The target is UDP-N-acetylglucosamine kinase from the Microgenomates group.

Target sequence: MILFSGTAGSGKSFIAKRIEEKFKGIRINNDDIRDIFRDHIAPNYDLSQVDLQKLLIDYSKFLYKNISKINGFLILDSSMDRGFDMVEKTAETNKYKIFLIRLDLSEEILIKQIKQRIERDPEPYLLDLARQLEQHEKFSQRIVADYIISEQNFDRFENLFEEIDRRIN

Starting minibinder: MDYKKQEEKYNKLSRSSRINYHFLGLFEQAFIDDKEEAKQYVKFLIKLAKEDGFGDFEKAFRHFLKKLSS

Computed backbone of the complex, before any changes:
Amino acid sequence: MILFSGTAGSGKSFIAKRIEEKFKGIRINNDDIRDIFRDHIAPNYDLSQVDLQKLLIDYSKFLYKNISKINGFLILDSSMDRGFDMVEKTAETNKYKIFLIRLDLSEEILIKQIKQRIERDPEPYLLDLARQLEQHEKFSQRIVADYIISEQNFDRFENLFEEIDRRIN
Amino acid sequence: MDYKKQEEKYNKLSRSSRINYHFLGLFEQAFIDDKEEAKQYVKFLIKLAKEDGFGDFEKAFRHFLKKLSS
């Protein structure tokens, strides 16, 4: 089970797609439920009536429970900076080996990538980046990653793939 | 979190960007695992929404704070 740690703009999906191609894995992205909520639910409902945290937790539990029945190489394309303990317990219960990749790009690069992705009004997202970086730092102090990606080794996929191979063999 | 520094940056935003910050906050508060950290963030959003007259956001965040405090 491939897991990621990193903020918005850190490149999780780019790395996850490369691992999927190399190992013929199953990549799962949880951002789809957020996009459905933003685009279809939030405009039509009183948001104070929705327990967002419970909804997202229940969706994640349903998803992981069902994918745990699939024999294969799983790639969870989401940030473990929050909710890692539940995923770790699920992996242990189902006897998955974990490979945690931490993405540590400089704040300068994160800002550039957010501005590129959010053409219209990136400033709210840039303001929130400080909170996400604080969460990422707290996670990094508590949990040791198996592999660390920075701007210096971001294109060093052969090393990443060798370390993944060592874990699964 | 340094909410005084965050408020200073927020006050430099246009009204439109402030509204979008609160839309982002609706989702980000749900992803905070630590209840006390989530409460502090939601209290911060309530303060900003109240000061700017964003009544619908204030109502939503007050509801979330009540659930976090139960």

All structures and effects described here are computed, and none rests on a binding measurement.

The first variant changes the binder's A to H at position 30 and D to N at position 33. In helix 2, A30 grazes target Q53 and L56, while loop residue D33 rests on target R82 and hydrogen-bonds to the G83 backbone. The pair is predicted to be deleterious. No reliable pose emerges, so neither histidine's bulk nor the lost charge can be singled out.

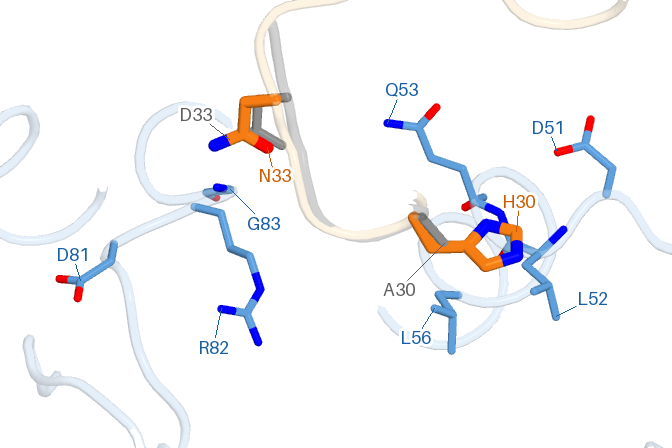
A30H and D33N overlaid on the starting pose near target Q53, L56, R82 and G83, with old side chains gray, new ones orange and target residues blue. In every panel, a dashed line is a polar contact in that particular model; a bond that most other predictions lack is treated as absent in the text.

Binder helix 1 takes Q to M at position 6, where glutamine hydrogen-bonds to the backbone of target L127. The mutation is predicted to be deleterious. The binder's placement becomes uncertain, perhaps because methionine cannot donate that bond.

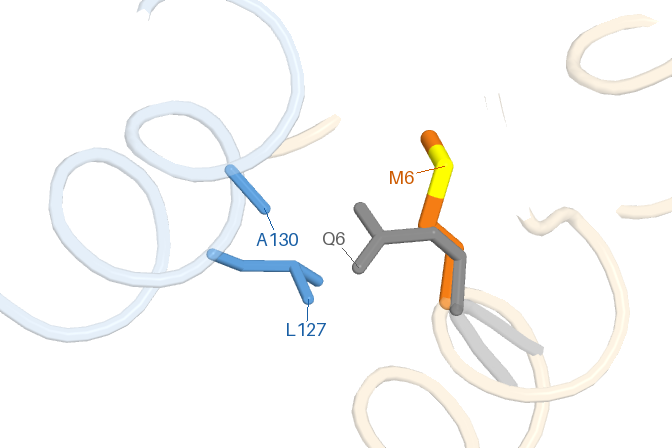
Q6M overlaid on the starting pose beside target L127 and A130.

Next comes S to R at position 17, in helix 2. The serine hydrogen-bonds to target D121 and lies against P124. The predicted effect is deleterious. No dependable pose results: arginine complements aspartate in charge but may be too long here.

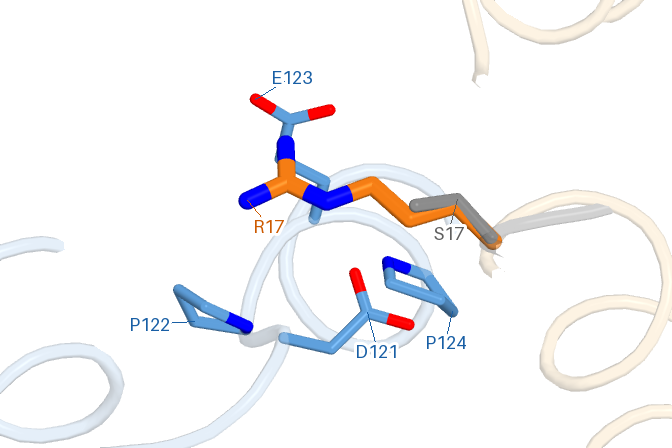
S17R overlaid on the starting pose near target D121 and P124.

Another variant makes E to Q at position 28, also in helix 2. The glutamate forms a salt bridge with target R131 but sits near the like charge of D128. Neutralizing it is predicted to be deleterious. The pose is unresolved, and the bridge may be worth more than the repulsion costs.

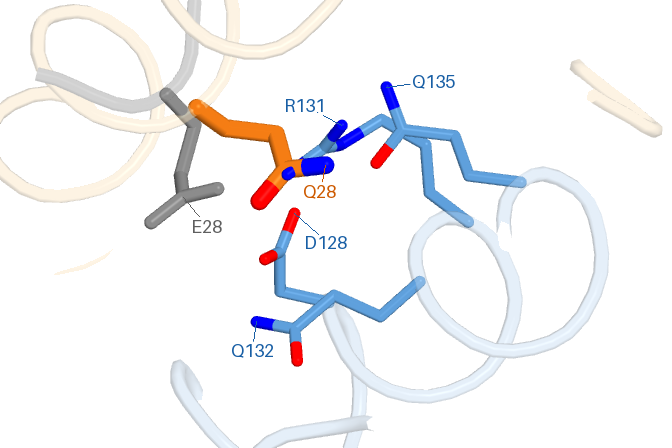
E28Q overlaid on the starting pose near target D128 and R131.

With S to K at position 17, the serine touching target D121 and P124 is again replaced. This is predicted to be deleterious. Like arginine, lysine yields no trustworthy pose, suggesting that a short hydrogen-bonding group fits better than a long cation.

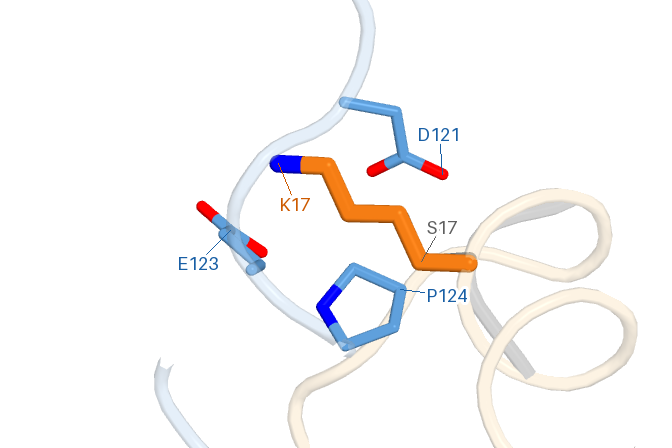
S17K overlaid on the starting pose near target D121 and P124.

The mutation Y to E at position 21 removes a helix 2 ring lying on target P124 and L127. It is predicted to be deleterious, and the starting design remains the running best. The binder finds no clear placement, plausibly because a charge now faces a nonpolar patch, with the target's acidic D128 nearby.

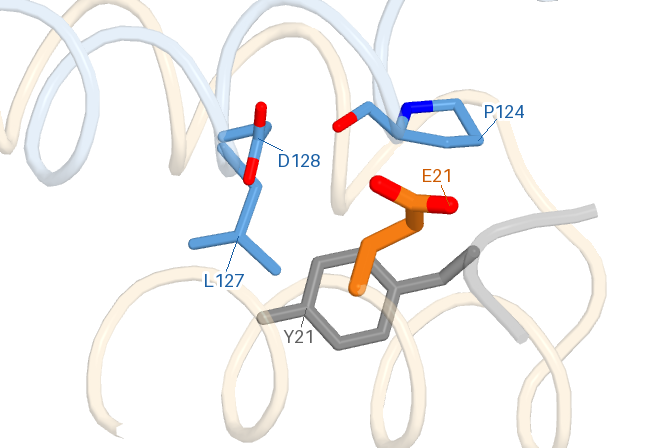
Y21E overlaid on the starting pose near target P124, L127 and D128.

Helix 2 now takes N to R at position 20 and F to Y at position 27. N20 hydrogen-bonds to target D121 and touches P124, while F27 lies against target R34 and F37. The pair is predicted to be beneficial and becomes the running best. R20 forms a salt bridge with D121 and keeps the P124 contact, and Y27 meets R34 and L56. The new charge pair is a plausible cause, but either mutation could contribute.

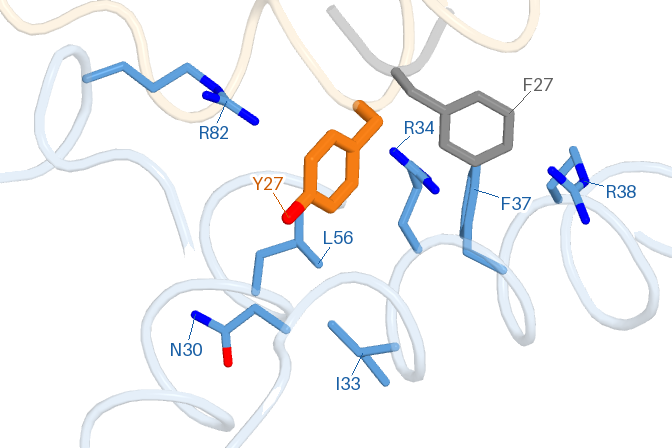
F27Y with target R34, F37 and L56.

The next variant has R to K at position 20, where arginine both packs and pairs with target D121 and touches P124. The swap is predicted to be deleterious. Lysine keeps the salt bridge and the P124 contact but loses the packing on D121, so arginine's broad, flat head seems to offer more than charge.

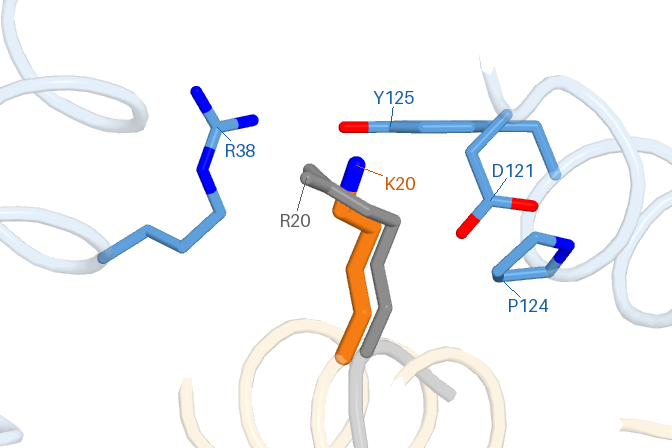
R20K with target D121 and P124.

E to M at position 28 is combined with A to D at position 30. In the running best, E28 bridges target R82 and R131, and A30 touches target Q53. Together they are predicted to be strongly deleterious. No credible pose remains. Losing both bridges could be responsible, as could crowding a carboxylate against the target.

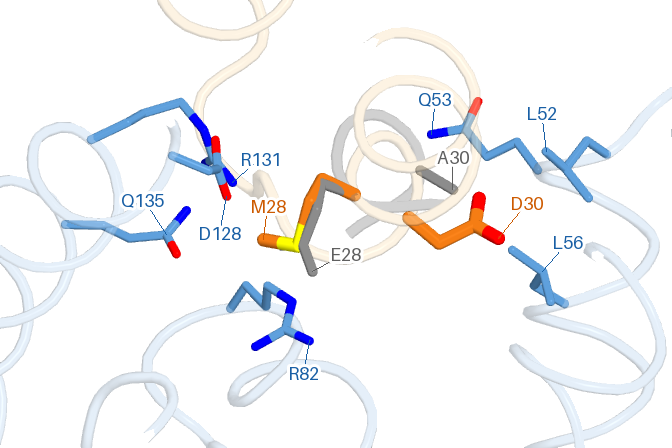
E28M and A30D overlaid on the running best's pose near target Q53, R82 and R131.

In helix 4, K to I at position 67 replaces a lysine paired with target D51. The prediction is a deleterious effect. Isoleucine only brushes target Q53, apparently too little to make up for the salt bridge.

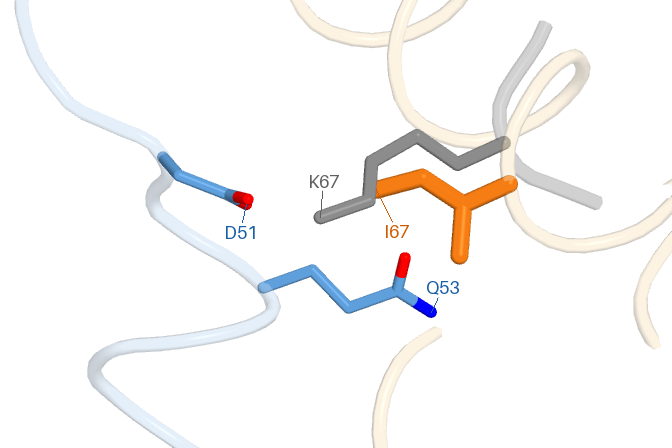
K67I with target D51 and Q53.

The loop after helix 2 takes I to M at position 32, a residue in faint contact with target R82, R131 and Q135. This is predicted to be beneficial and is carried forward. Methionine touches the same residues just as lightly, but binder D33 gains contacts with target G83, D85 and the F84 backbone, while packing on target A42, L47 and L56 loosens elsewhere. The benefit may be indirect, with the loop settling differently.

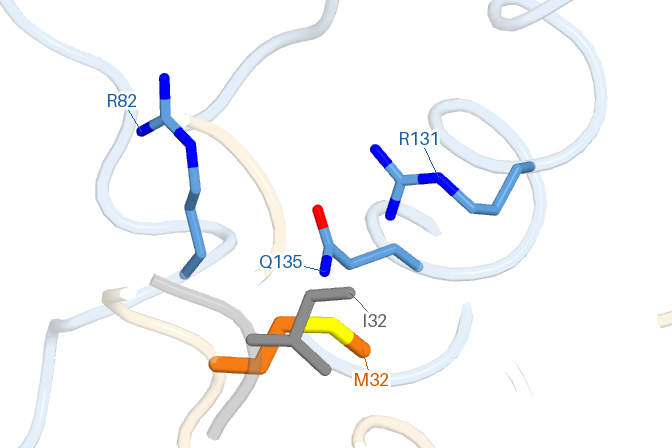
I32M with target R82, R131 and Q135.

Y to F at position 10 removes the hydroxyl from a helix 1 ring resting on target L127. Its loss is predicted to be deleterious. Phenylalanine still meets L127, and the binder gains packing on target A42 and S48, so the contacts do not explain the result.

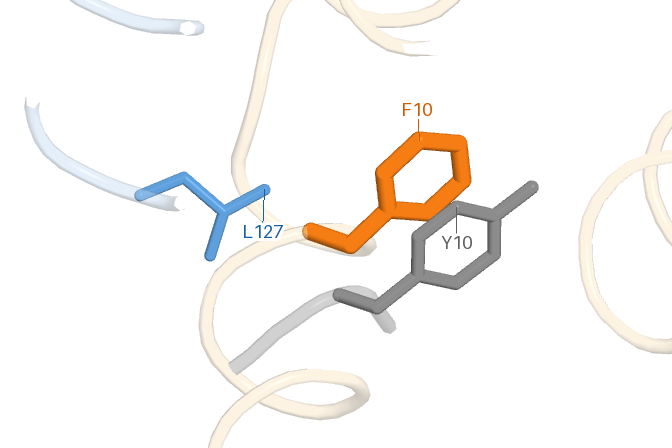
Y10F beside target L127.

The following variant makes L to Y at position 26, where the helix 2 leucine has no lasting contact with the target. It is predicted to be beneficial and becomes the running best. Tyrosine packs against target L47 and L52 and hydrogen-bonds to the L47 backbone, probably reaching surface that leucine leaves unused. Contacts also shift at the binder's N-terminus, where M1 and Q6 lose their hydrogen bonds to the target.

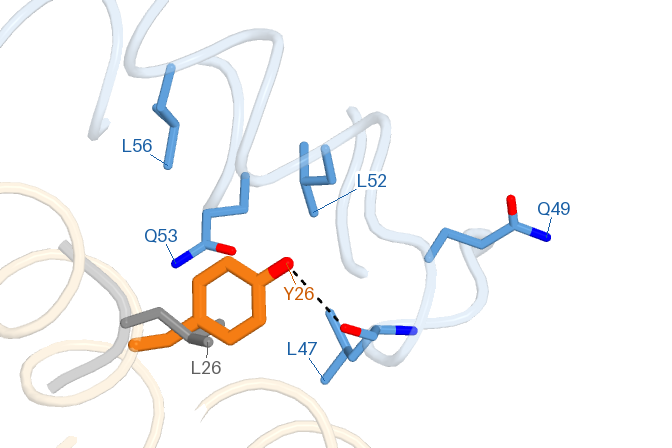
L26Y with target L47 and L52.

In helix 3, E to D at position 37 shortens a side chain that both packs and pairs with target K138. The mutation is predicted to be beneficial and is kept. Aspartate retains only the salt bridge. Binder A30 gains contact with target Q53, and Y26 loses its bond to L47. A less flexible side chain may hold the bridge more cheaply, though the contacts give no clear answer.

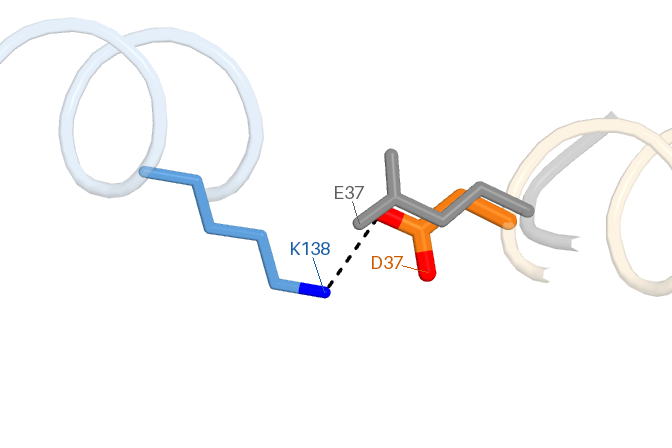
E37D with target K138.

Y to L at position 26 now accompanies E to D at position 28. At this stage Y26 packs on target L52 and hydrogen-bonds to its backbone, and E28 bridges target R82 and R131. The combination is predicted to be strongly deleterious. Leucine keeps the packing without the bond, D28 keeps both bridges, and binder L24 loses contact with target D128. Undoing the tyrosine likely contributes, though the shorter acid may too.

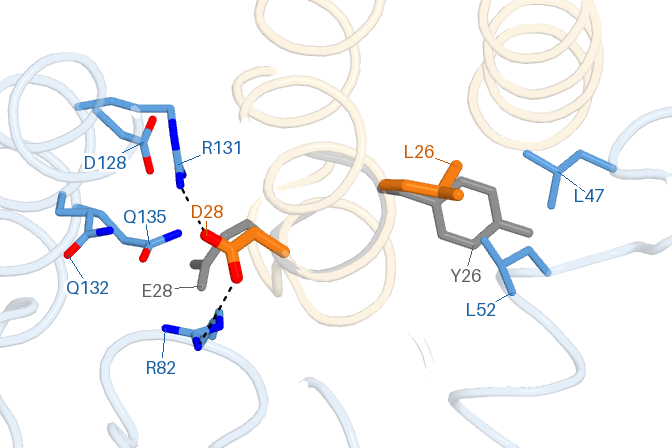
Y26L and E28D with target L52, R82, D128 and R131.

Another variant pairs Y to F at position 21 with D to E at position 33. Y21 covers target P124, L127 and D128, while D33 hydrogen-bonds to the target backbone at G83 and F84 and pairs with R142. These mutations are predicted to be deleterious. F21 keeps the packing, and E33 keeps the bridge while its hydrogen bonds move to F84 and the acidic D85. That shift may fit less well, but the missing hydroxyl could also matter.

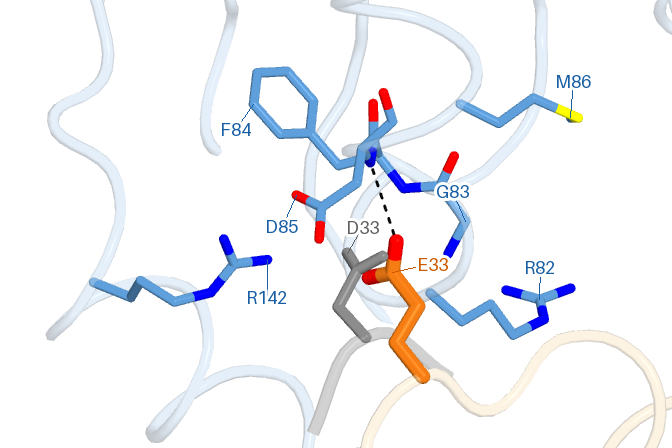
D33E with target G83, F84, D85 and R142.

F to N at position 23, in helix 2, comes with H to E at position 63, in helix 4. F23 lies on target F37 and A42, and H63 has no persistent partner. The predicted effect is strongly deleterious. N23 merely skims A42, E63 finds no partner, and the pose shifts, pulling binder Y3 and L13 off the target. Lost hydrophobic packing is the likelier cause, although it is not tested alone.

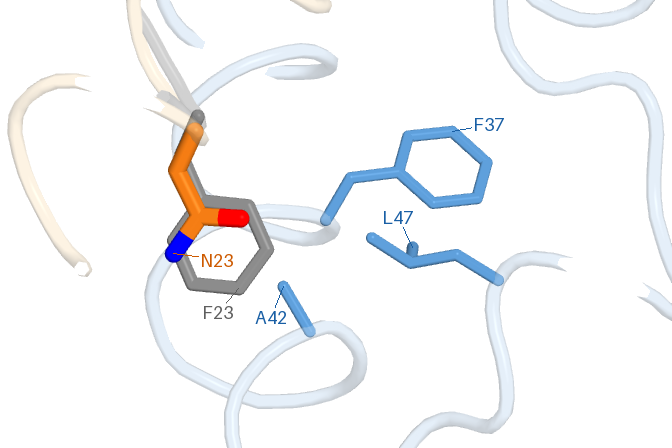
F23N with target F37, A42 and L47.

Y to F at position 21 is then tried with E to D at position 28, altering the ring on target P124, L127 and D128 and the acid between target R82 and R131. The variant is predicted to be deleterious. F21 keeps its contacts, and D28 keeps both bridges while escaping the repulsion from D128. However, binder L24 and D33 lose packing on target D128 and D85, respectively. The shorter acid may reseat the helix, but its effect cannot be separated from that of F21.

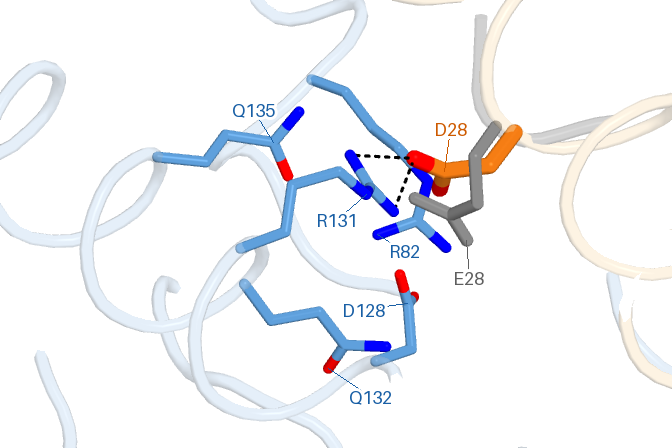
E28D with target R82, D128 and R131.

The best design overall carries R20, Y26, Y27, M32 and D37, and is predicted to bind far better than the start.

Final sequence: MDYKKQEEKYNKLSRSSRIRYHFLGYYEQAFMDDKEDAKQYVKFLIKLAKEDGFGDFEKAFRHFLKKLSS

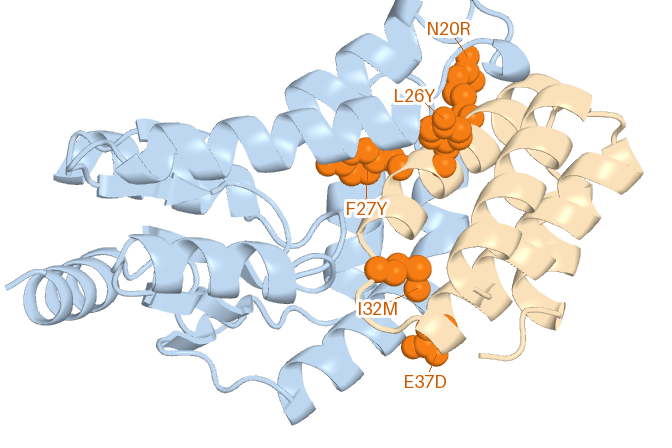
The final complex, with the target pale blue, the binder pale orange and side chains that differ from the start as orange spheres.

The predictions favor a binder whose helix 2 carries the interface, largely through aromatic side chains: Y21 on target P124 and L127, F23 on F37 and A42, Y26 on L52 and its backbone, and Y27 on R34 and L56. Helix 1 adds Q6 and Y10 against target L127, and methionine is preferred to isoleucine at loop position 32.

Around this packing, they favor matched charges of the right length: arginine at binder position 20 for target D121, glutamate at 28 for R82 and R131, aspartate at 33 for R142 and the G83–F84 backbone, and aspartate at 37 for K138. Lysine at 67, which initially pairs with target D51, is preferred to isoleucine.

They disfavor long cations at binder position 17, an acid at 21 and removal of the charge at 28. Variants that enlarge A30 or make F23 polar also fare poorly, though each carries a second mutation. Even conservative swaps such as R20K and Y10F carry a predicted cost, so keeping a contact does not guarantee keeping its benefit.